The target was a VOC domain-containing protein from Streptomyces, or possibly one domain of it, with the sequence: MPHLDFYAHVATRGDVLGVGIGAQPADWEAALGTDFLDVEDRGLLRRDYGLVELSFQEDDGAWPCFGVSVQVHRLRQGTESSVPAALRGVYGAFKARPGFEGLATAIAERGCSVEAETDGNGTAGDMHRYRVPESGVTIFVCADEEDAQGQSGEIWRLSVPPTWWREAG

The starting binder was a nanobody with the sequence: EVQLVESGGGLVQPGGSLRLSCAASGFTFSSYDLSWVRQAPGKGLEWVSYISSSGGRINYADSVKGRFTISRDNSKNTLYLQMNSLRAEDTASYYCARSEDDPFFIDVWGQGTLVTVSS

Predicted starting complex, target first:
């Protein structure tokens, strides 16, 4: 499904327009532009492009990216205002409430797998978690009850981990 | 109000051990992933360890693997870090951090507890 192509790419490859973990803020600006909000605290920089939110950590004068979050739930507040122009140019229209079932199918079509994660103290709060072992990406999905933020089966977030995270697994 | 309060820091000799605690309040502790992060003097933050909401998934930075153990007690709303075989480079302020199920997006952290490893 074309409206899921971006999420399926991130879930299987771990990058956004060819930019990912380890890239510097300038590399991300080249890909996504300059329409962002930055918050820096204690050597961490969060850069918010709306749909895409980035984490950087200061390291000897450089700022390598160590995390990429795709904040799918923000699309409900406006897809045009939440999606960077560069992503709209490549992927076309984005739906406000994309479903996980379709994404899981798109991931499988790309040769990757989706595994449910179970916490031992019973059901996690209002989210279900899935992992794509091939990339290390985690997918957060709204649980079985309607809440103020989303409905059951809607994609909430994708998170791309730093490289060392995948090895600890 | 959401709060995380670290304790257990202090001065310790190289090779020694120390146990840090983090008392949580103001939120449903068992619903959140937690991490320890640290900041050495004059340096940026370094992620140290992560534990999932249930405790079923645990990760460590390479620099502490085999020496540090993260754990949580959801019945006491407390996160722990057991630090063994301490080295001078472990000297830092240690922070308990809450994330929204993603250890890379910290939304709440405490004031920190200082650990100094010195002979």
């Amino acid at each position: 499904m074309p409206h899921l192509d971006f999420y399926a790419h991130v879930a299987t490859r771990g990058d956004v327009l060819g930019v990912g973990i380890g890239a510097q803020p300038a590399d991300w600006e080249a890909a996504l532009g300059t329409d962002f909000l930055d918050v820096e605290d204690r050597g961490l920089l969060r850069r918010d492009y709306g749909l895409v939110e980035l984490s950087f950590q200061e390291d000897d004068g450089a700022w390598p990216c160590f995390g990429v979050s795709v904040q799918v739930h923000r699309l409900r507040q406006g897809t045009e205002s939440s999606v960077p122009a560069a992503l709209r140019g490549v992927y076309g229209a984005f739906k406000a409430r994309p479903g996980f079932e379709g994404l899981a199918t798109a991931i499988a079509e790309r040769g990757c797998s989706v595994e449910a994660e179970t916490d031992g103290n019973g059901t996690a709060g209002d989210m279900h978690r899935y992992r794509v072992p091939e990339s290390g990406v985690t997918i957060f999905v709204c649980a079985d009850e309607e809440d103020a933020q989303g409905q059951s089966g809607e994609i909430w977030r994708l998170s791309v981990p730093p490289t060392w995270w995948r090895e600890a697994g | 109000e959401v709060q995380l309060v670290e304790s257990g820091g202090g001065l310790v000799q190289p090779g020694g051990s120390l146990r840090l605690s983090c008392a949580a309040s103001g939120f449903t502790f068992s619903s959140y992933d937690l991490s320890w992060v640290r900041q050495a003097p004059g340096k940026g933050l370094e992620w140290v360890s992560y534990i999932s909401s249930s405790g079923g998934r645990i990760n460590y930075a390479d620099s502490v693997k085999g020496r540090f153990t993260i754990s949580r007690d959801n019945s006491k709303n407390t996160l722990y870090l057991q630090m063994n075989s301490l080295r001078a480079e472990d000297t830092a302020s240690y922070y308990c951090a809450r994330s929204e199920d993603d250890p890379f997006f910290i939304d709440v952290w405490g004031q920190g507890t200082l650990v100094t490893v010195s002979s």

The site comprised strands bearing target Arg46, Phe66, Phe140, Arg157 and Ser159, flanked by loops that included Asn121 and the stretch from Pro161 to Trp165. The starting nanobody laid CDR3 across the strands, with support from its other CDRs and framework. Residues are numbered sequentially along each chain, without an antibody numbering scheme. All structures and outcomes were computed, and none was measured experimentally.

The first trial, Phe105Tyr in CDR3, made no appreciable difference by the score. The phenylalanine had rested against target Glu53 and Ser69, whereas the tyrosine lay against Arg46. Its hydroxyl found no hydrogen-bonding partner, and the starting design remained the running best.

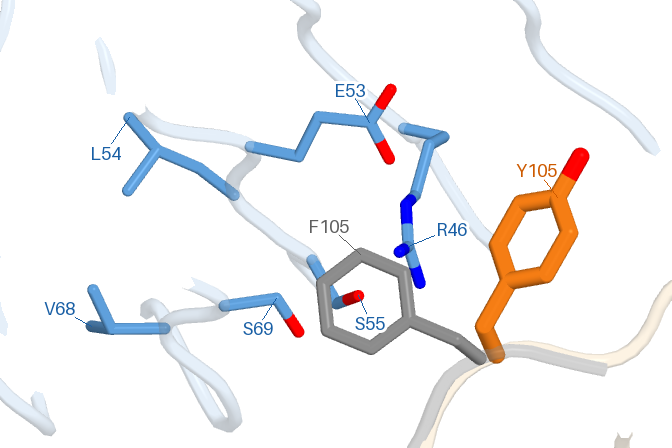
Phe105Tyr near target Arg46, Glu53 and Ser69, with the old side chain in gray, the new one in orange and target residues in blue. The close-ups each come from a single predicted structure, whose polar contacts are dashed; the discussion ignores those that don't recur across predictions.

The second trial combined Asp101Gly and Phe105Ile in CDR3 and performed on a par with the running best in silico. Glycine largely gave up the aspartate's contact with target Phe140, while isoleucine kept Ser69 but lost Glu53. Neither original side chain therefore seemed indispensable, and the pair was not retained.

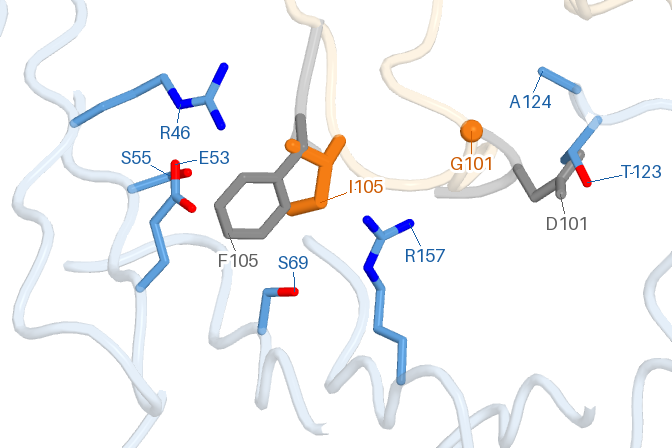
Asp101Gly and Phe105Ile near target Glu53, Ser69 and Arg157.

Phe104Tyr and Ile106Val, made together in CDR3 in the third trial, were expected to hurt binding and were dropped. Phe104 had occupied a largely nonpolar patch formed by target Phe66, Gly67, Val160, Pro161 and Pro162, and Ile106 had made a backbone hydrogen bond to Arg46. The variant could not be placed reliably on the target. A hydroxyl may have been unwelcome in that patch, but the two changes were not separated.

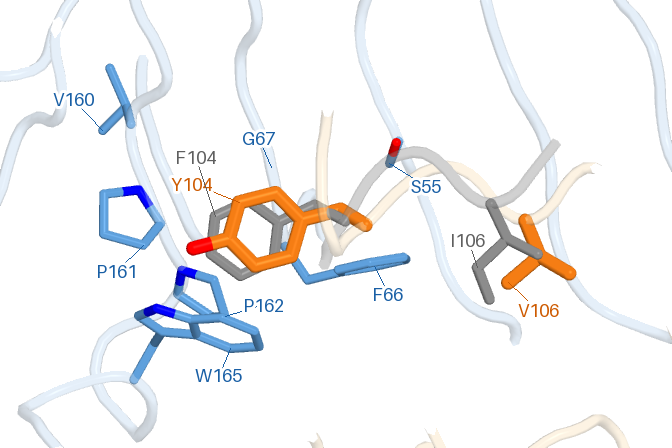
Phe104Tyr and Ile106Val near target Phe66, Pro161 and Pro162.

In the fourth trial, Ser31Thr in CDR1 left predicted binding essentially unchanged. The serine had no consistent partner, and the threonine only grazed target Thr123 and Ala124. An extra methyl group apparently offered little at this edge of the interface, and it was not kept.

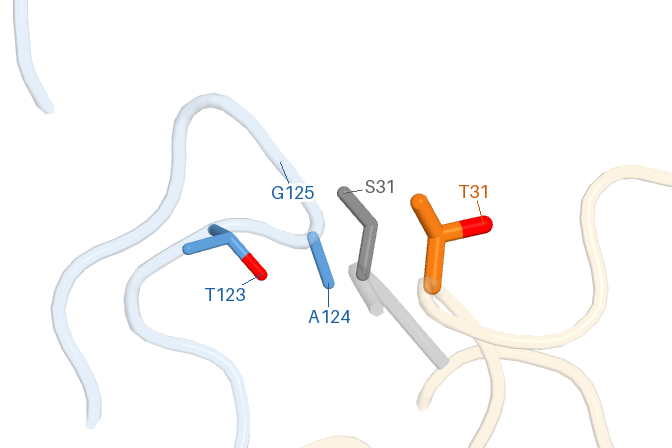
Ser31Thr beside target Thr123 and Ala124.

The fifth trial, Phe104Trp, produced a predicted gain and became the running best. The indole kept contact with target Phe66, Pro161 and Pro162 and reached Trp165, although a backbone hydrogen bond to Ser55 was lost. A broader ring plausibly covered this aromatic, proline-rich surface better. Elsewhere, binder Asp102 gained a salt bridge to target Arg157, while binder Asp33 lost one to Arg129.

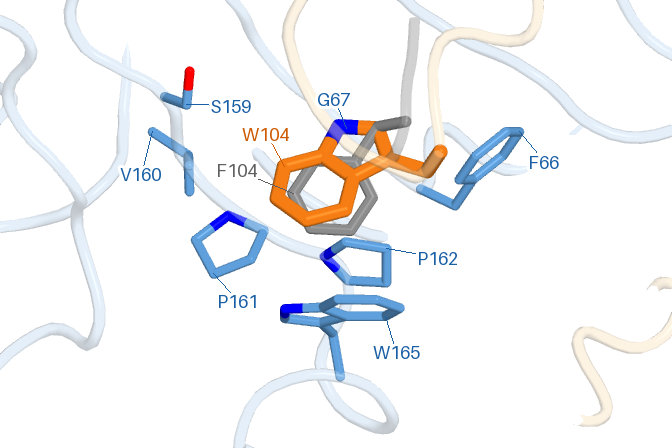
Phe104Trp among target Phe66, Pro161, Pro162 and Trp165.

Ser31Leu and Asp33His, paired in CDR1 in the sixth trial, were neither superior nor inferior by the score. Ser31 had brushed the target loop from Asn121 to Thr123, and Asp33 had rested on Asn121. Neither replacement held a lasting contact, which suggested that these interactions contributed little. The running best stood.

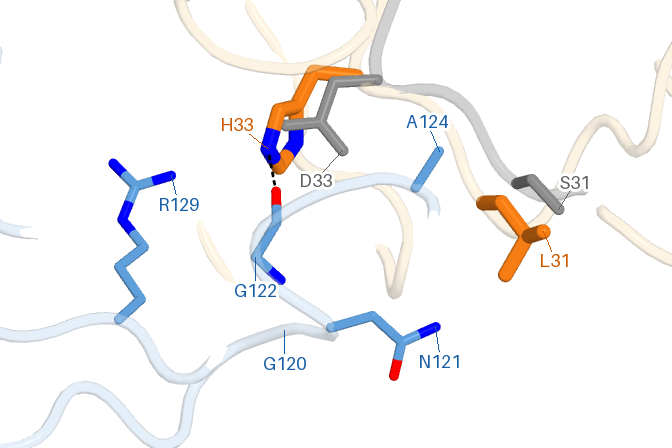
Ser31Leu and Asp33His near target Asn121, Gly122 and Arg129.

The seventh trial joined Asp33His with Asp101Tyr and outperformed the running best in silico, so both changes were carried forward. His33 now hydrogen-bonded to the backbone of target Asn121. Tyr101 gave up the salt bridge that Asp101 had by then formed with Arg157, but lay against Thr123, Phe140, Trp156 and Arg157 and hydrogen-bonded to Trp156. A phenol ring suits such mixed aromatic and polar surroundings. Since Asp33His had brought no gain alongside Ser31Leu, tyrosine was the likelier contributor, though it was not tested alone.

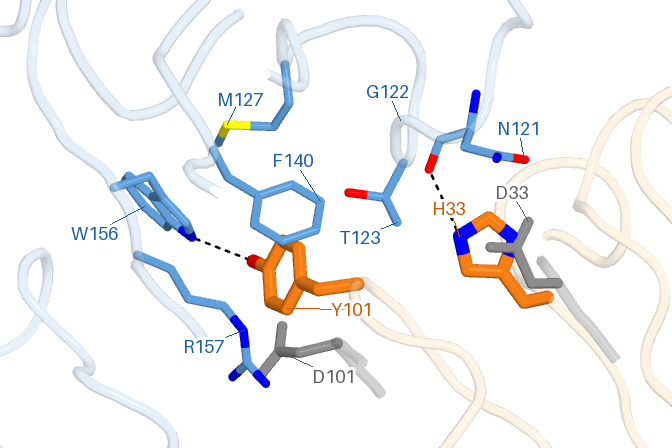
Asp33His and Asp101Tyr near target Asn121, Phe140, Trp156 and Arg157.

His33Ser and Tyr101Glu, in the eighth trial, were predicted to diminish binding sharply and were discarded. Serine lost the hold on target Asn121, and glutamate retained only Phe140 among the tyrosine's partners, forming no salt bridge with Arg157. A negative charge appeared a poor substitute for the ring, although either change could have contributed.

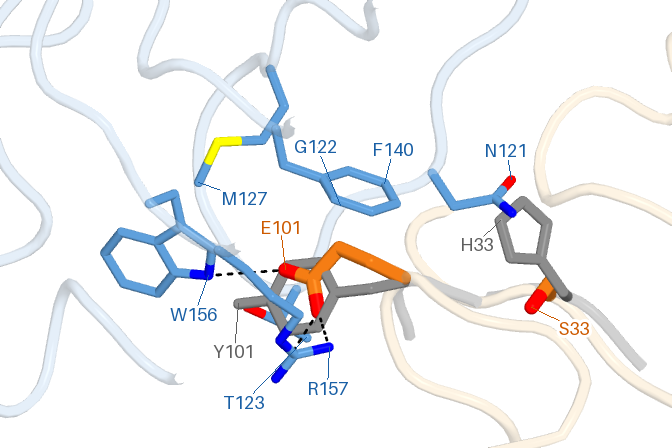
His33Ser and Tyr101Glu near target Asn121, Phe140, Trp156 and Arg157.

In the ninth trial, Asn59Tyr in CDR2 with Asp102Asn in CDR3 was inferior by the score and was set aside. Tyr59 exchanged a hydrogen bond to the backbone of target Arg166 for contact with Trp165. Asn102 preserved the contact with Phe140 and the hydrogen bond to Ser159 but, being neutral, lost the salt bridge to Arg157. This trial alone could not show which loss mattered.

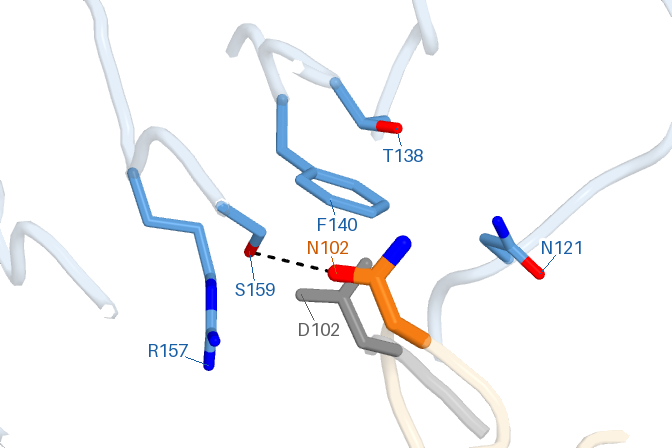
Asp102Asn near target Phe140, Arg157 and Ser159.

The tenth trial, Glu100Asp with Pro103Arg in CDR3, gave a predicted loss and was not adopted. Asp100 traded contact with target Thr123 for a salt bridge to Arg157. Arg103 stayed against Trp165, as the proline had, and paired with Asp119, but it also approached the positively charged Arg129. Meanwhile, binder Tyr101 shifted toward target Met127, losing its hydrogen bond to Trp156 and its contact with Arg157. Repulsion and this rearrangement may have outweighed the new salt bridges.

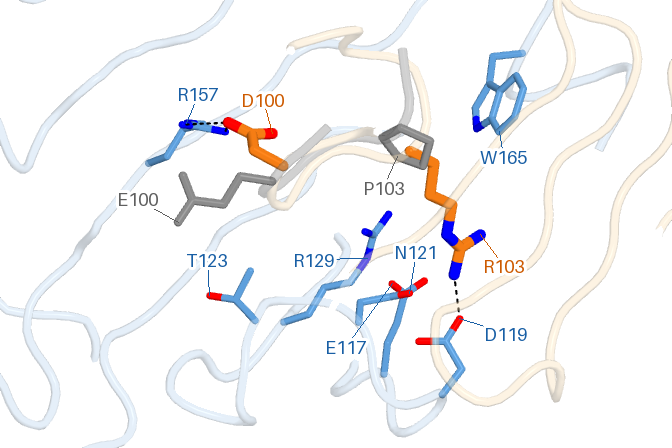
Glu100Asp and Pro103Arg near target Asp119, Arg129, Arg157 and Trp165.

Asn59Tyr by itself, in the eleventh trial, was roughly neutral in silico and was not kept. Contact of the ring with target Trp165 and Arg166 apparently compensated for the lost hydrogen bond. This implicated Asp102Asn, and hence the missing charge, in the ninth trial's decline.

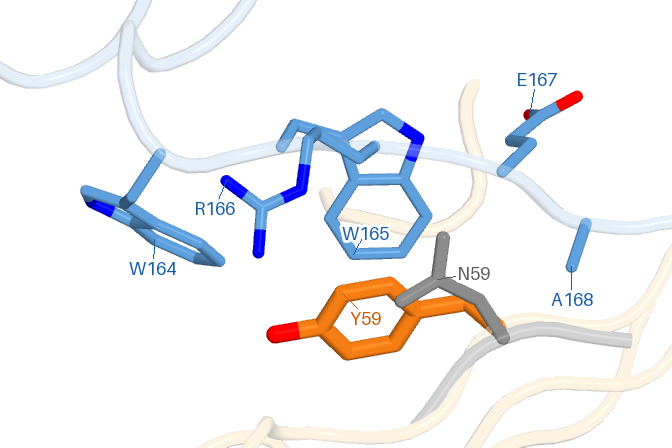
Asn59Tyr beside target Trp165 and Arg166.

With Tyr101His, the twelfth trial underperformed in silico, and tyrosine stayed. Histidine still contacted target Phe140 and Arg157 and hydrogen-bonded to Trp156, but touched Met127 instead of Thr123. Binder Trp104 also lost contact with target Ser159 and Trp165. The smaller, more polar ring may have filled the space less well and supported the loop less firmly.

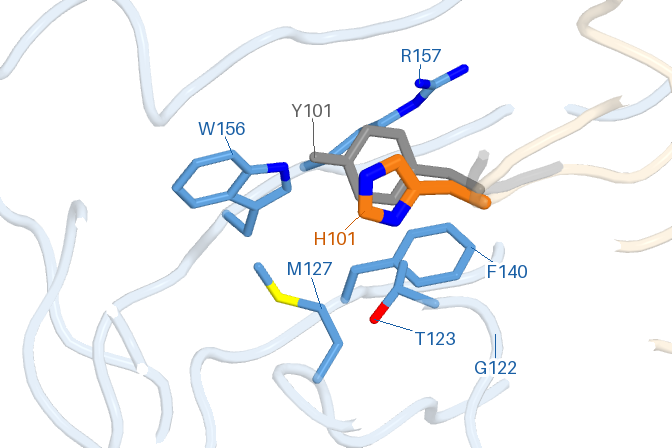
Tyr101His among target Met127, Phe140, Trp156 and Arg157.

Asp102Gln, the thirteenth trial, brought a large predicted loss and was rejected. Glutamine lay against target Thr138 and Phe140 but made neither the salt bridge to Arg157 nor the hydrogen bond to Ser159. Asparagine had kept the latter and fared less badly, suggesting that both charge and short reach mattered.

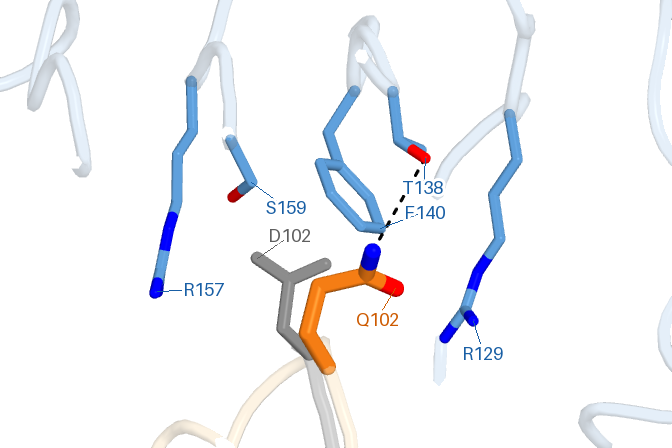
Asp102Gln near target Thr138, Phe140, Arg157 and Ser159.

In the fourteenth trial, Pro103Gly was predicted to boost binding and became the running best. Proline had pressed against target Trp165, whereas glycine only skimmed Trp165 and Glu167, and binder Asn59 gained contact with target Arg166. These contacts did not readily explain the gain. Greater backbone freedom may have let the neighbouring Asp102 and Trp104 settle more favorably.

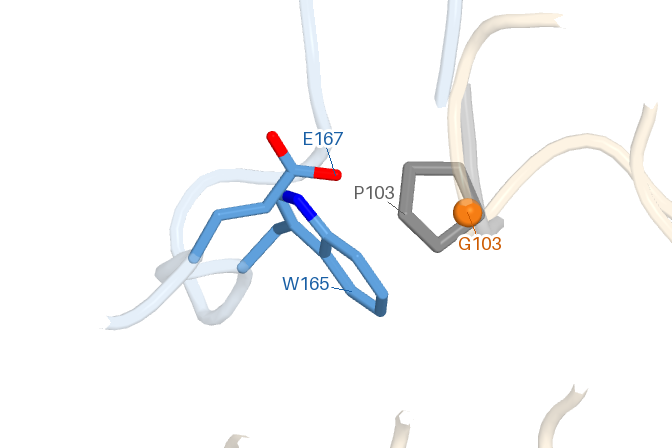
Pro103Gly beside target Trp165 and Glu167.

The fifteenth trial, Trp104Leu, was far inferior by the score and was discarded. Tryptophan had spanned target Phe66, Gly67, Ser159, Pro161, Pro162 and Trp165, and with leucine no dependable binding arrangement emerged. Hydrophobicity alone seemed insufficient for a patch better covered by a broad, flat ring.

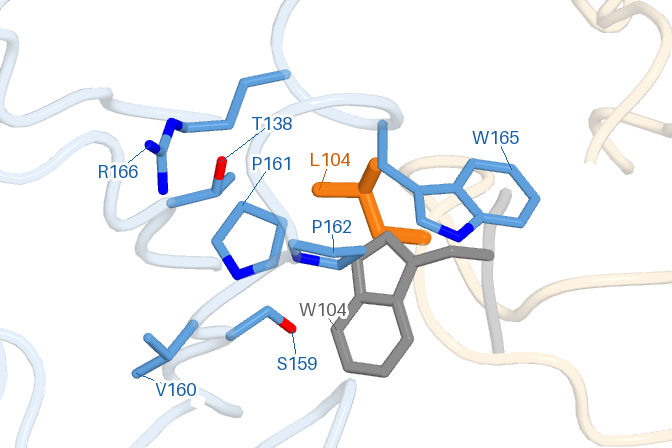
Trp104Leu near target Ser159, Pro161, Pro162 and Trp165.

The best design overall came from the fourteenth trial and carried Asp33His, Asp101Tyr, Pro103Gly and Phe104Trp. It was far superior to the start by the score, and its interface was modelled with confidence. Its sequence was: EVQLVESGGGLVQPGGSLRLSCAASGFTFSSYHLSWVRQAPGKGLEWVSYISSSGGRINYADSVKGRFTISRDNSKNTLYLQMNSLRAEDTASYYCARSEYDGWFIDVWGQGTLVTVSS

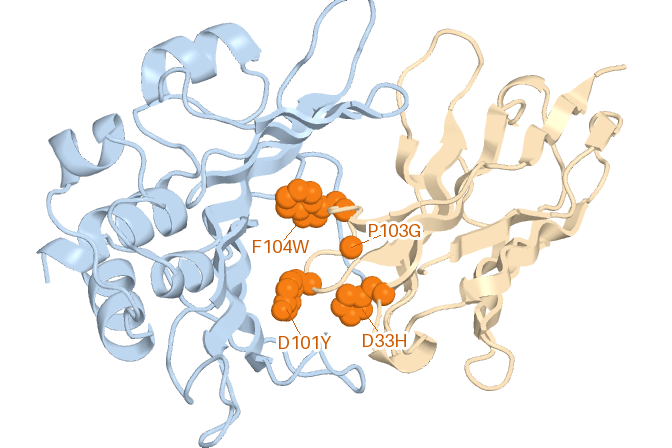
The final complex, with the target in pale blue, the binder in pale orange and the side chains that differ from the start as orange spheres.

The predictions favored an interface carried by CDR3: tryptophan at binder position 104 against target Phe66, Pro161, Pro162 and Trp165; tyrosine at 101 against Phe140, Trp156 and Arg157; and aspartate at 102 engaging both Arg157 and Ser159. Glycine was preferred to proline at 103. Positions 31, 59 and 105 tolerated the substitutions tried, and the value of His33, which had no steady contact in the final model, remained uncertain. The predictions disfavored leucine at 104, histidine at 101 and a neutral amide at 102, particularly glutamine. Tyrosine at 104, glutamate at 101 and arginine at 103 also appeared best avoided, although each was tested only alongside another change.